Scientist: An arginine on the target sits among the binder's aspartates, where a helix and the tail both meet it. The target is a UbiC transcription regulator-associated domain-containing protein from Gammaproteobacteria.

Target sequence: MLRPASAHVAEAFGINEGENVIHLRTLRRVNGVALCLIDHYFADLRFWPVLQTFSHGSLHDLLRDRLDVELTRVRTKISARRAQAKESKLLEIPNMAPLLCVRTLNSREGESLTAEYSVSLTRADMIEFTMEH

Starting minibinder: SSSNSPKFTVRLKLPGGLELEVKRMEAEETDDEVKITLYLEDDNGKKYPVVLTFRLKKGISSSIKKNLVEIIAMIFSALDAIADALGIPDERI

The predicted pose of the binder on its target:
Amino acid sequence: MLRPASAHVAEAFGINEGENVIHLRTLRRVNGVALCLIDHYFADLRFWPVLQTFSHGSLHDLLRDRLDVELTRVRTKISARRAQAKESKLLEIPNMAPLLCVRTLNSREGESLTAEYSVSLTRADMIEFTMEH
Amino acid sequence: SSSNSPKFTVRLKLPGGLELEVKRMEAEETDDEVKITLYLEDDNGKKYPVVLTFRLKKGISSSIKKNLVEIIAMIFSALDAIADALGIPDERI
């Protein structure tokens, strides 16, 4: 949907707070079980006629095939936090469950401007990190 | 060059009993990008190469090979690309 940019979203795109941005929220499931919840933000409103049609499938294929957008990662921030009530309901996990939060700035290939800002929330029990010394 | 890099294991447990492990990682650097290939395997030994592309600032490409925190960040940033390689659809809500 189109919505006013929060301060953090506006900073990600270098626009004024309250300017309209595209916001899509997606969920990925395996056999009906929630995996991750992602908020996608785009500042180029010319994408909206295409992006508003998205309901199911590959968002990245839609971007490439319909908008000629290939993304490359510019900055990634990783944190952990507890799920809020809304997120727990959508992910079908206990209240206050731990989540991995990944915030990504993406640019189009060959461009320096931010094309997408995304916030991904993943169940913390899906990643095991092992380092041997 | 890195001759003694830390060994990393990332396992993904997906609903429905599917588990994947990152077996190795390769990096290919250009002037302004690095391409990371993660080689995942499922429990049956089926292999899935997952390619990630990152924009690099000039003069900092070696930091990916040396910095544990950046390696971890790269692996976690790969979750979306891994889901894509597995064919897991996005569902708008």

Colleague: That is target R28. The binder also pairs its first and fourth strands with target strands. All the structures and binding effects here come from predictions of the complex, not from measurements.

Scientist: Each trial edits the best design so far, the template. What do I72R, A73G and E91Q do?

Colleague: Computed binding goes down. In the template, binder I72 rests on target F129, A73 grazes target I78, and E91 pairs with the backbone of target L27. The variant cannot be placed reliably. A charge against a phenylalanine or a glycine loosening the helix could be responsible.

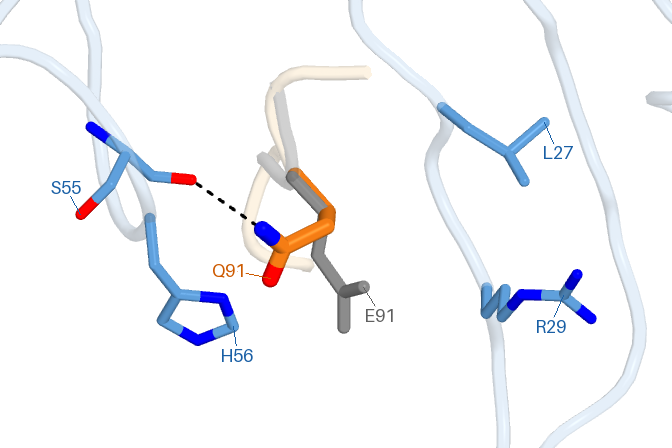
E91Q beside target L27, R29, S55 and H56, with the old side chain gray, the new one orange and the target blue. The close-ups each come from a single predicted structure, whose polar contacts are dashed; the text goes by what most predictions agree on, which may be fewer bonds.

Scientist: What about L14K, in the first strand?

Colleague: It ranks lower, with no dependable pose. The leucine lies against target M126, so lysine probably brings a charge into a spot suited to hydrophobic packing.

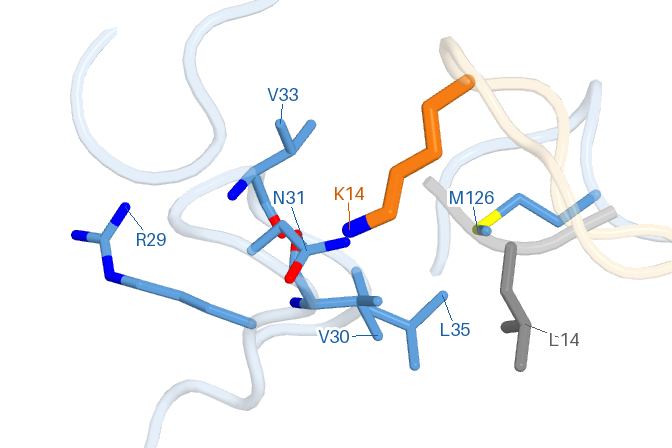
L14K, laid onto the earlier pose, near target V30, V33, L35 and M126.

Scientist: And L68A, A83D and P89A together?

Colleague: The design ranks lower, and its placement is uncertain. Beforehand, these positions touch target M131, R28 and the H56–G57 loop, respectively. The alanines may give up packing, and D83 may crowd an already acidic binder surface, but the effects cannot be separated.

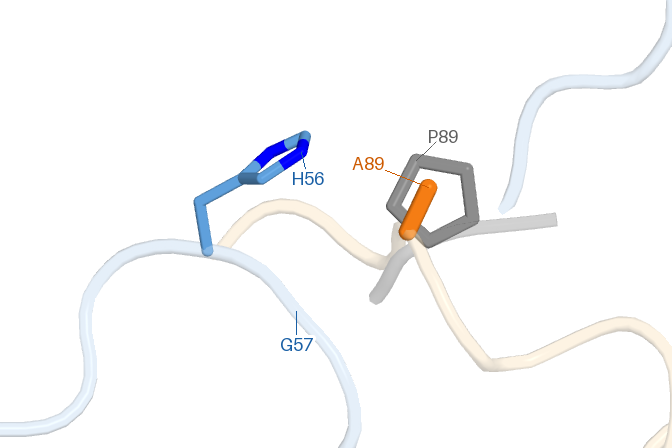
P89A beside target H56 and G57.

Scientist: How do K13R and I88E fare?

Colleague: Computed binding drops, and no convincing complex emerges. Binder K13 bonds to target M126 through its backbone, which arginine could also do. Binder I88 packs against target R28 and V30, so losing that nonpolar side chain is a plausible cause.

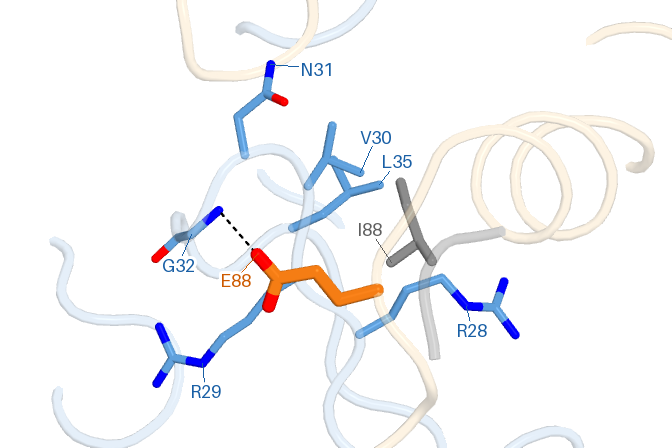
I88E near target R28, V30 and L35.

Scientist: What happens with S77W and D90S?

Colleague: This pair ranks lower, leaving the new contacts unresolved. Helix residue S77 sits against target T76, where tryptophan may be too bulky. In the tail, serine cannot keep D90's salt bridge to target R28 and may be too short to reach target T26 and F54.

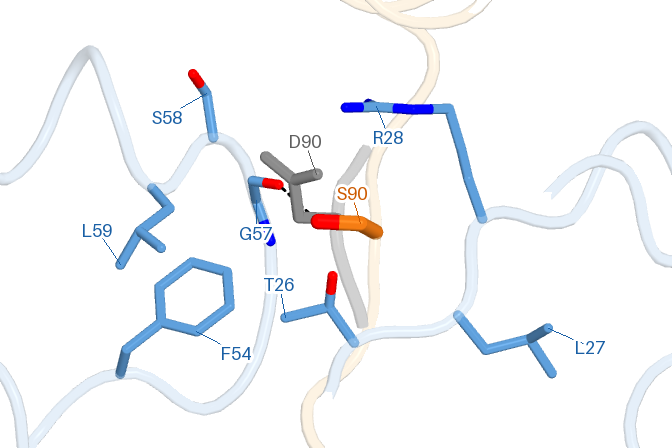
D90S among target T26, R28, F54 and G57.

Scientist: Does F76Y, in the helix, change anything?

Colleague: Computed binding stays about level. Either ring nestles against target I78, L100 and I127, so the patch seems to tolerate a hydroxyl without rewarding it.

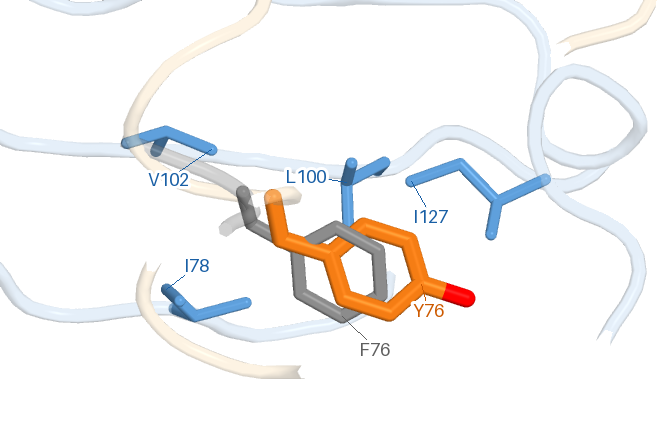
F76Y against target I78, L100, V102 and I127.

Scientist: What of E33I, E91Q and R92M?

Colleague: The rank is about the same. Isoleucine removes a like charge near target E109, and Q91 adds hydrogen bonds to target S55 and H56. M92 keeps the packing against target L24, F54 and S55 but loses arginine's bonds to the target backbone at Q52 and F54. Gains and losses may cancel.

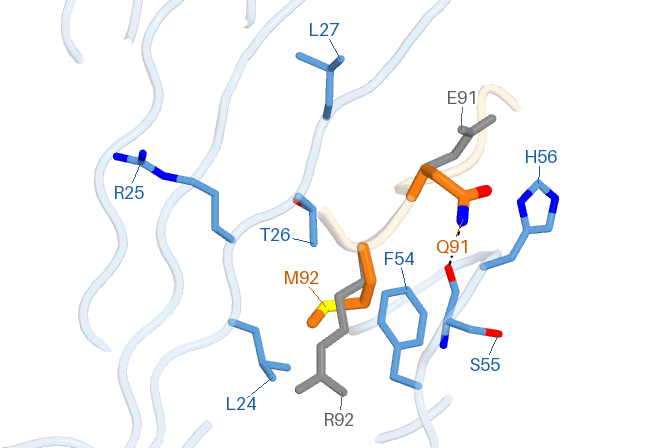
R92M and E91Q near target L24, F54, S55 and H56.

Scientist: And F8L, S77A and A81Y?

Colleague: Computed binding holds steady. L8 still touches target F129 and M131, and A77 still touches target T76. Y81 reaches target H60 and R73, while binder D90 loses contact with target F54 and L59. The starting design remains the template.

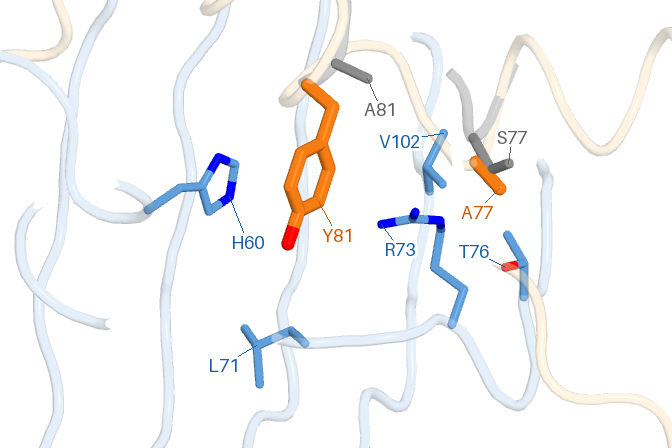
S77A and A81Y near target H60, R73 and T76.

Scientist: What comes of L14F, F54Y and E91D?

Colleague: Computed binding goes up, and all three enter the template. F14 keeps target M126 and adds V30 and L35. Y54 lies on target R73 as the phenylalanine does, and D91 trades packing on target H56 for a hydrogen bond. Fuller hydrophobic packing at position 14 would fit the lysine result, although no edit is isolated here.

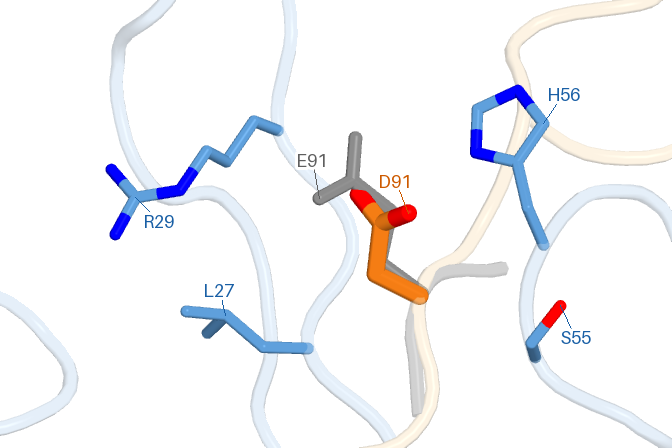
E91D beside target L27, R29, S55 and H56.

Scientist: On that template, how does the helix edit A78N do?

Colleague: It ranks lower. Neither residue touches the target consistently, so direct contacts don't explain it. Neighbouring L79 loses target I127, and asparagine, a poorer helix former than alanine, may disturb the helix.

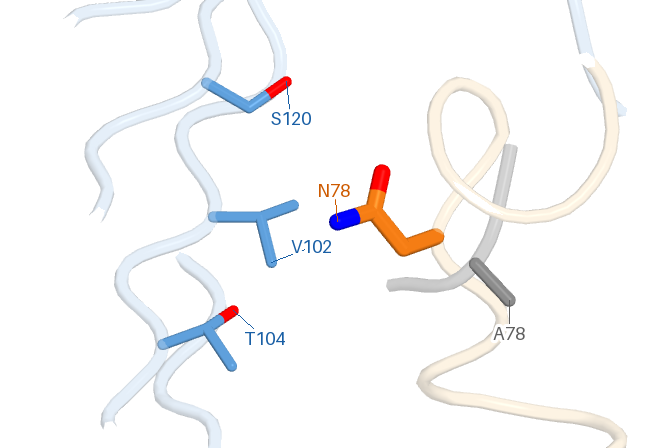
A78N with target V102, T104 and S120.

Scientist: What about the loop edits K7F and P89Y?

Colleague: Computed binding goes down. K7 pairs with the backbone of target E132, which F7 only brushes, and adjacent binder residues lose packing on target F129 and M131. Y89 keeps target H56 and adds G57. The cost may lie in loosening the approach to the first strand.

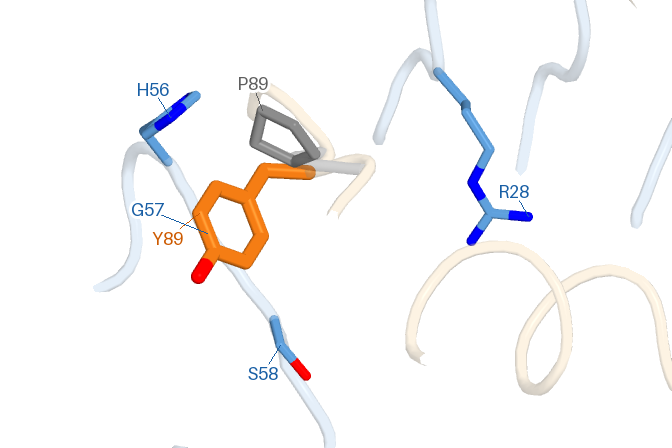
P89Y near target R28, H56, G57 and S58.

Scientist: And Y54E, in the fourth strand?

Colleague: That ranks lower. Glutamate replaces ring packing on target R73 with a salt bridge, while binder T53 loses its backbone bonds to target T72 and R73. An aromatic side chain apparently supports this strand pairing better than an opposite charge does.

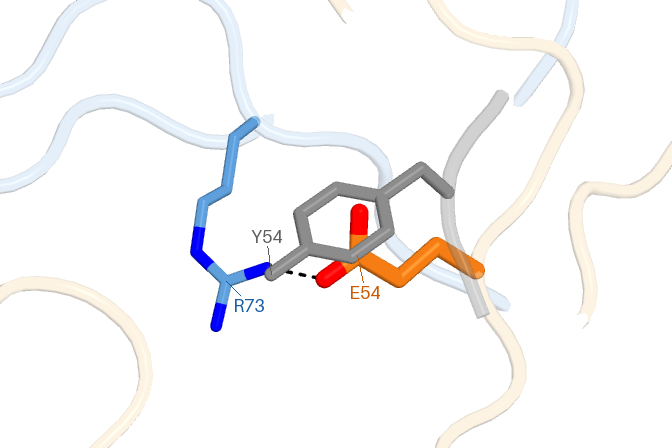
Y54E beside target R73, with the old binder laid onto the new pose.

Scientist: What does D91K do in the tail?

Colleague: Computed binding is essentially unchanged. The hydrogen bond to target H56 disappears, but the backbone pairing with target L27 survives the charge reversal. This position seems to work mainly through its backbone.

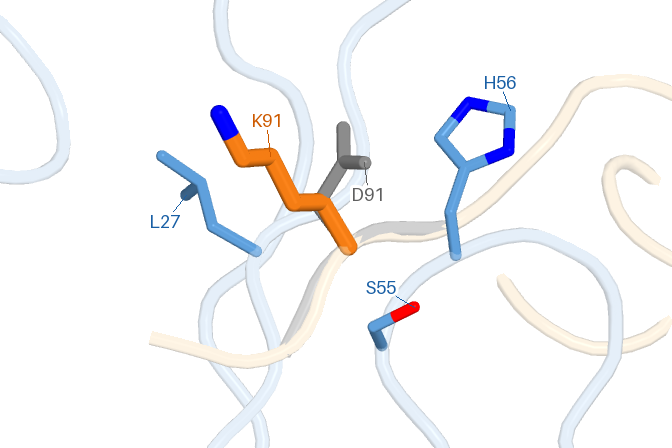
D91K near target L27, S55 and H56.

Scientist: How about P15S, L79I and P89E?

Colleague: The design ranks far lower and has no trustworthy pose. In the template, P15 fits against target V30, V33, L35 and M126, L79 meets target I127, and P89 meets target H56. A polar serine probably suits that hydrophobic cluster poorly, though the other edits may contribute.

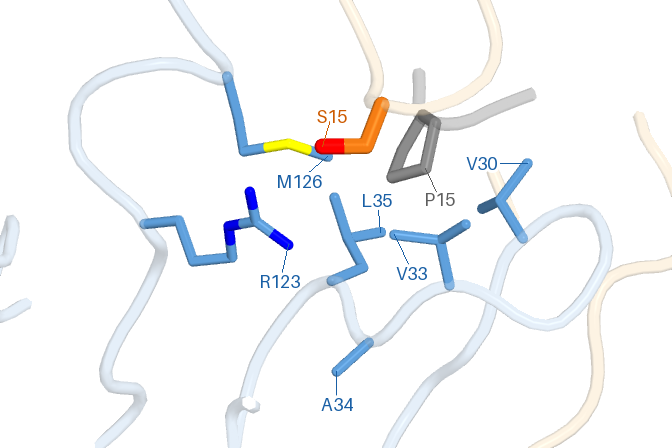
P15S among target V30, V33, L35 and M126.

Scientist: And D90Q with D91Y?

Colleague: They leave the rank about where it is. Q90 gives up the salt bridge to target R28 but keeps its bonds to target T26 and G57, adding others to H40 and L59. Y91 retains the backbone pairing and leans on target H56. Unlike serine, glutamine may be long enough to make up for the missing charge.

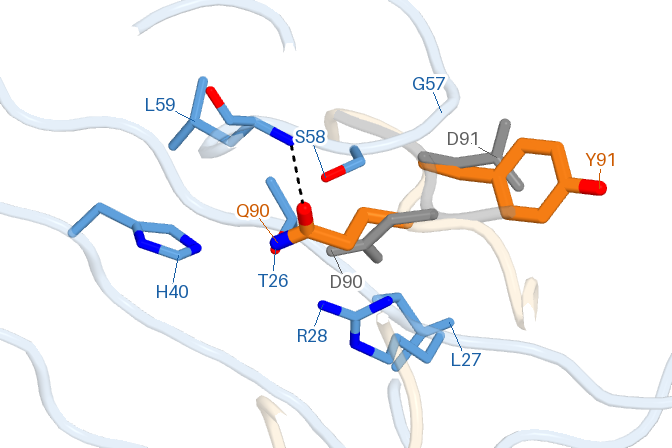
D90Q and D91Y near target T26, R28, H40 and H56.

Scientist: What follows from E33D, in the third strand?

Colleague: It ranks higher and becomes the template. The shorter side chain stops packing on target E109 and instead touches and hydrogen-bonds to target T72. Its charge is still near E109, so the gain more likely comes from that new bond, which isoleucine's side chain cannot make.

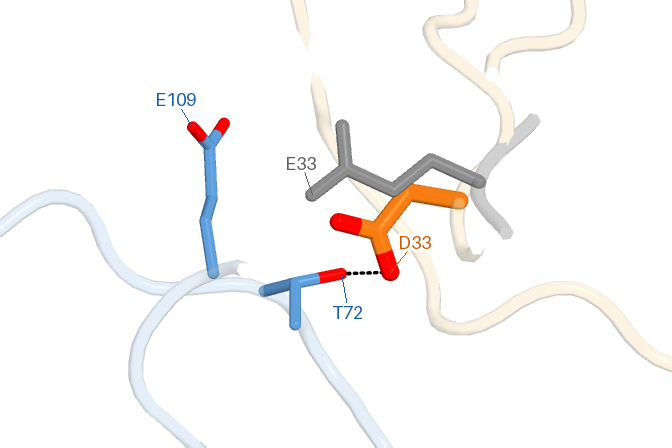
E33D beside target T72 and E109.

Scientist: What do the helix edits L68P and A83F do?

Colleague: Computed binding goes up sharply, and both are kept. Where alanine hardly reaches the target, F83 packs against its R28, V30 and L35. P68 keeps target M131 and adds H133. The first strand also shifts register: binder T9 moves from target T130 to E132, replacing binder K7, and binder R11 moves from target E128 to T130. The added packing and the new pairing may both help, and neither edit can take sole credit.

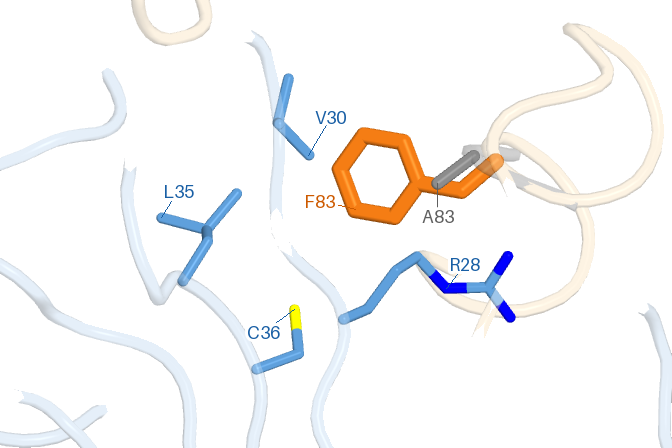
A83F against target R28, V30, L35 and C36.

Scientist: Which design is best overall?

Colleague: That one, carrying L14F, E33D, F54Y, L68P, A83F and E91D. It ranks far higher than the start, with a confidently predicted interface.

Final sequence: SSSNSPKFTVRLKFPGGLELEVKRMEAEETDDDVKITLYLEDDNGKKYPVVLTYRLKKGISSSIKKNPVEIIAMIFSALDAIFDALGIPDDRI

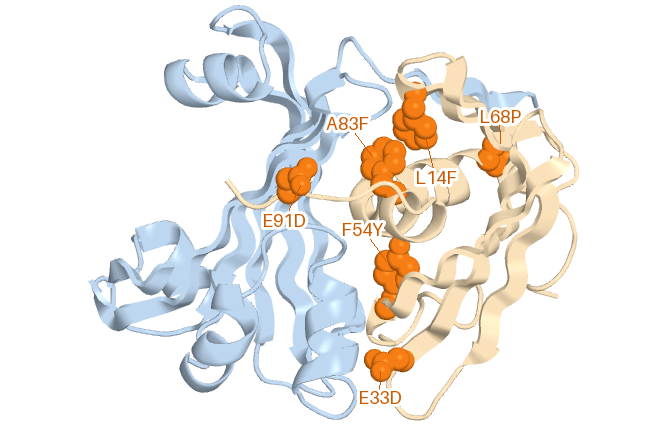
The whole final complex, with the target pale blue, the binder pale orange and side chains that differ from the start as orange spheres.

Scientist: So what does this target want from a binder?

Colleague: The predictions favor backbone pairing along its strands: binder T9, R11 and K13 with target E132, T130 and E128; binder T53 and R55 with target R73; and binder D91 and I93 with target L27 and R25.

Around that frame they favor nonpolar side chains. Binder P15, F83 and I88 cover the patch around target V30, while binder L12, F14, I72 and F76 gather on target F129, and binder P68 meets target M131. An aromatic at binder 54 suits target R73, and a short hydrogen-bonding aspartate at 33 suits target T72. Binder D84 and D90 balance target R28, though glutamine appears acceptable at 90, and position 91 accepts varied side chains.

They disfavor lysine at 14, glutamate at 54 despite its salt bridge, and asparagine at 78. Polar or charged replacements at 15, 72, 83 and 88 also look worth avoiding, although that evidence comes only from combined edits.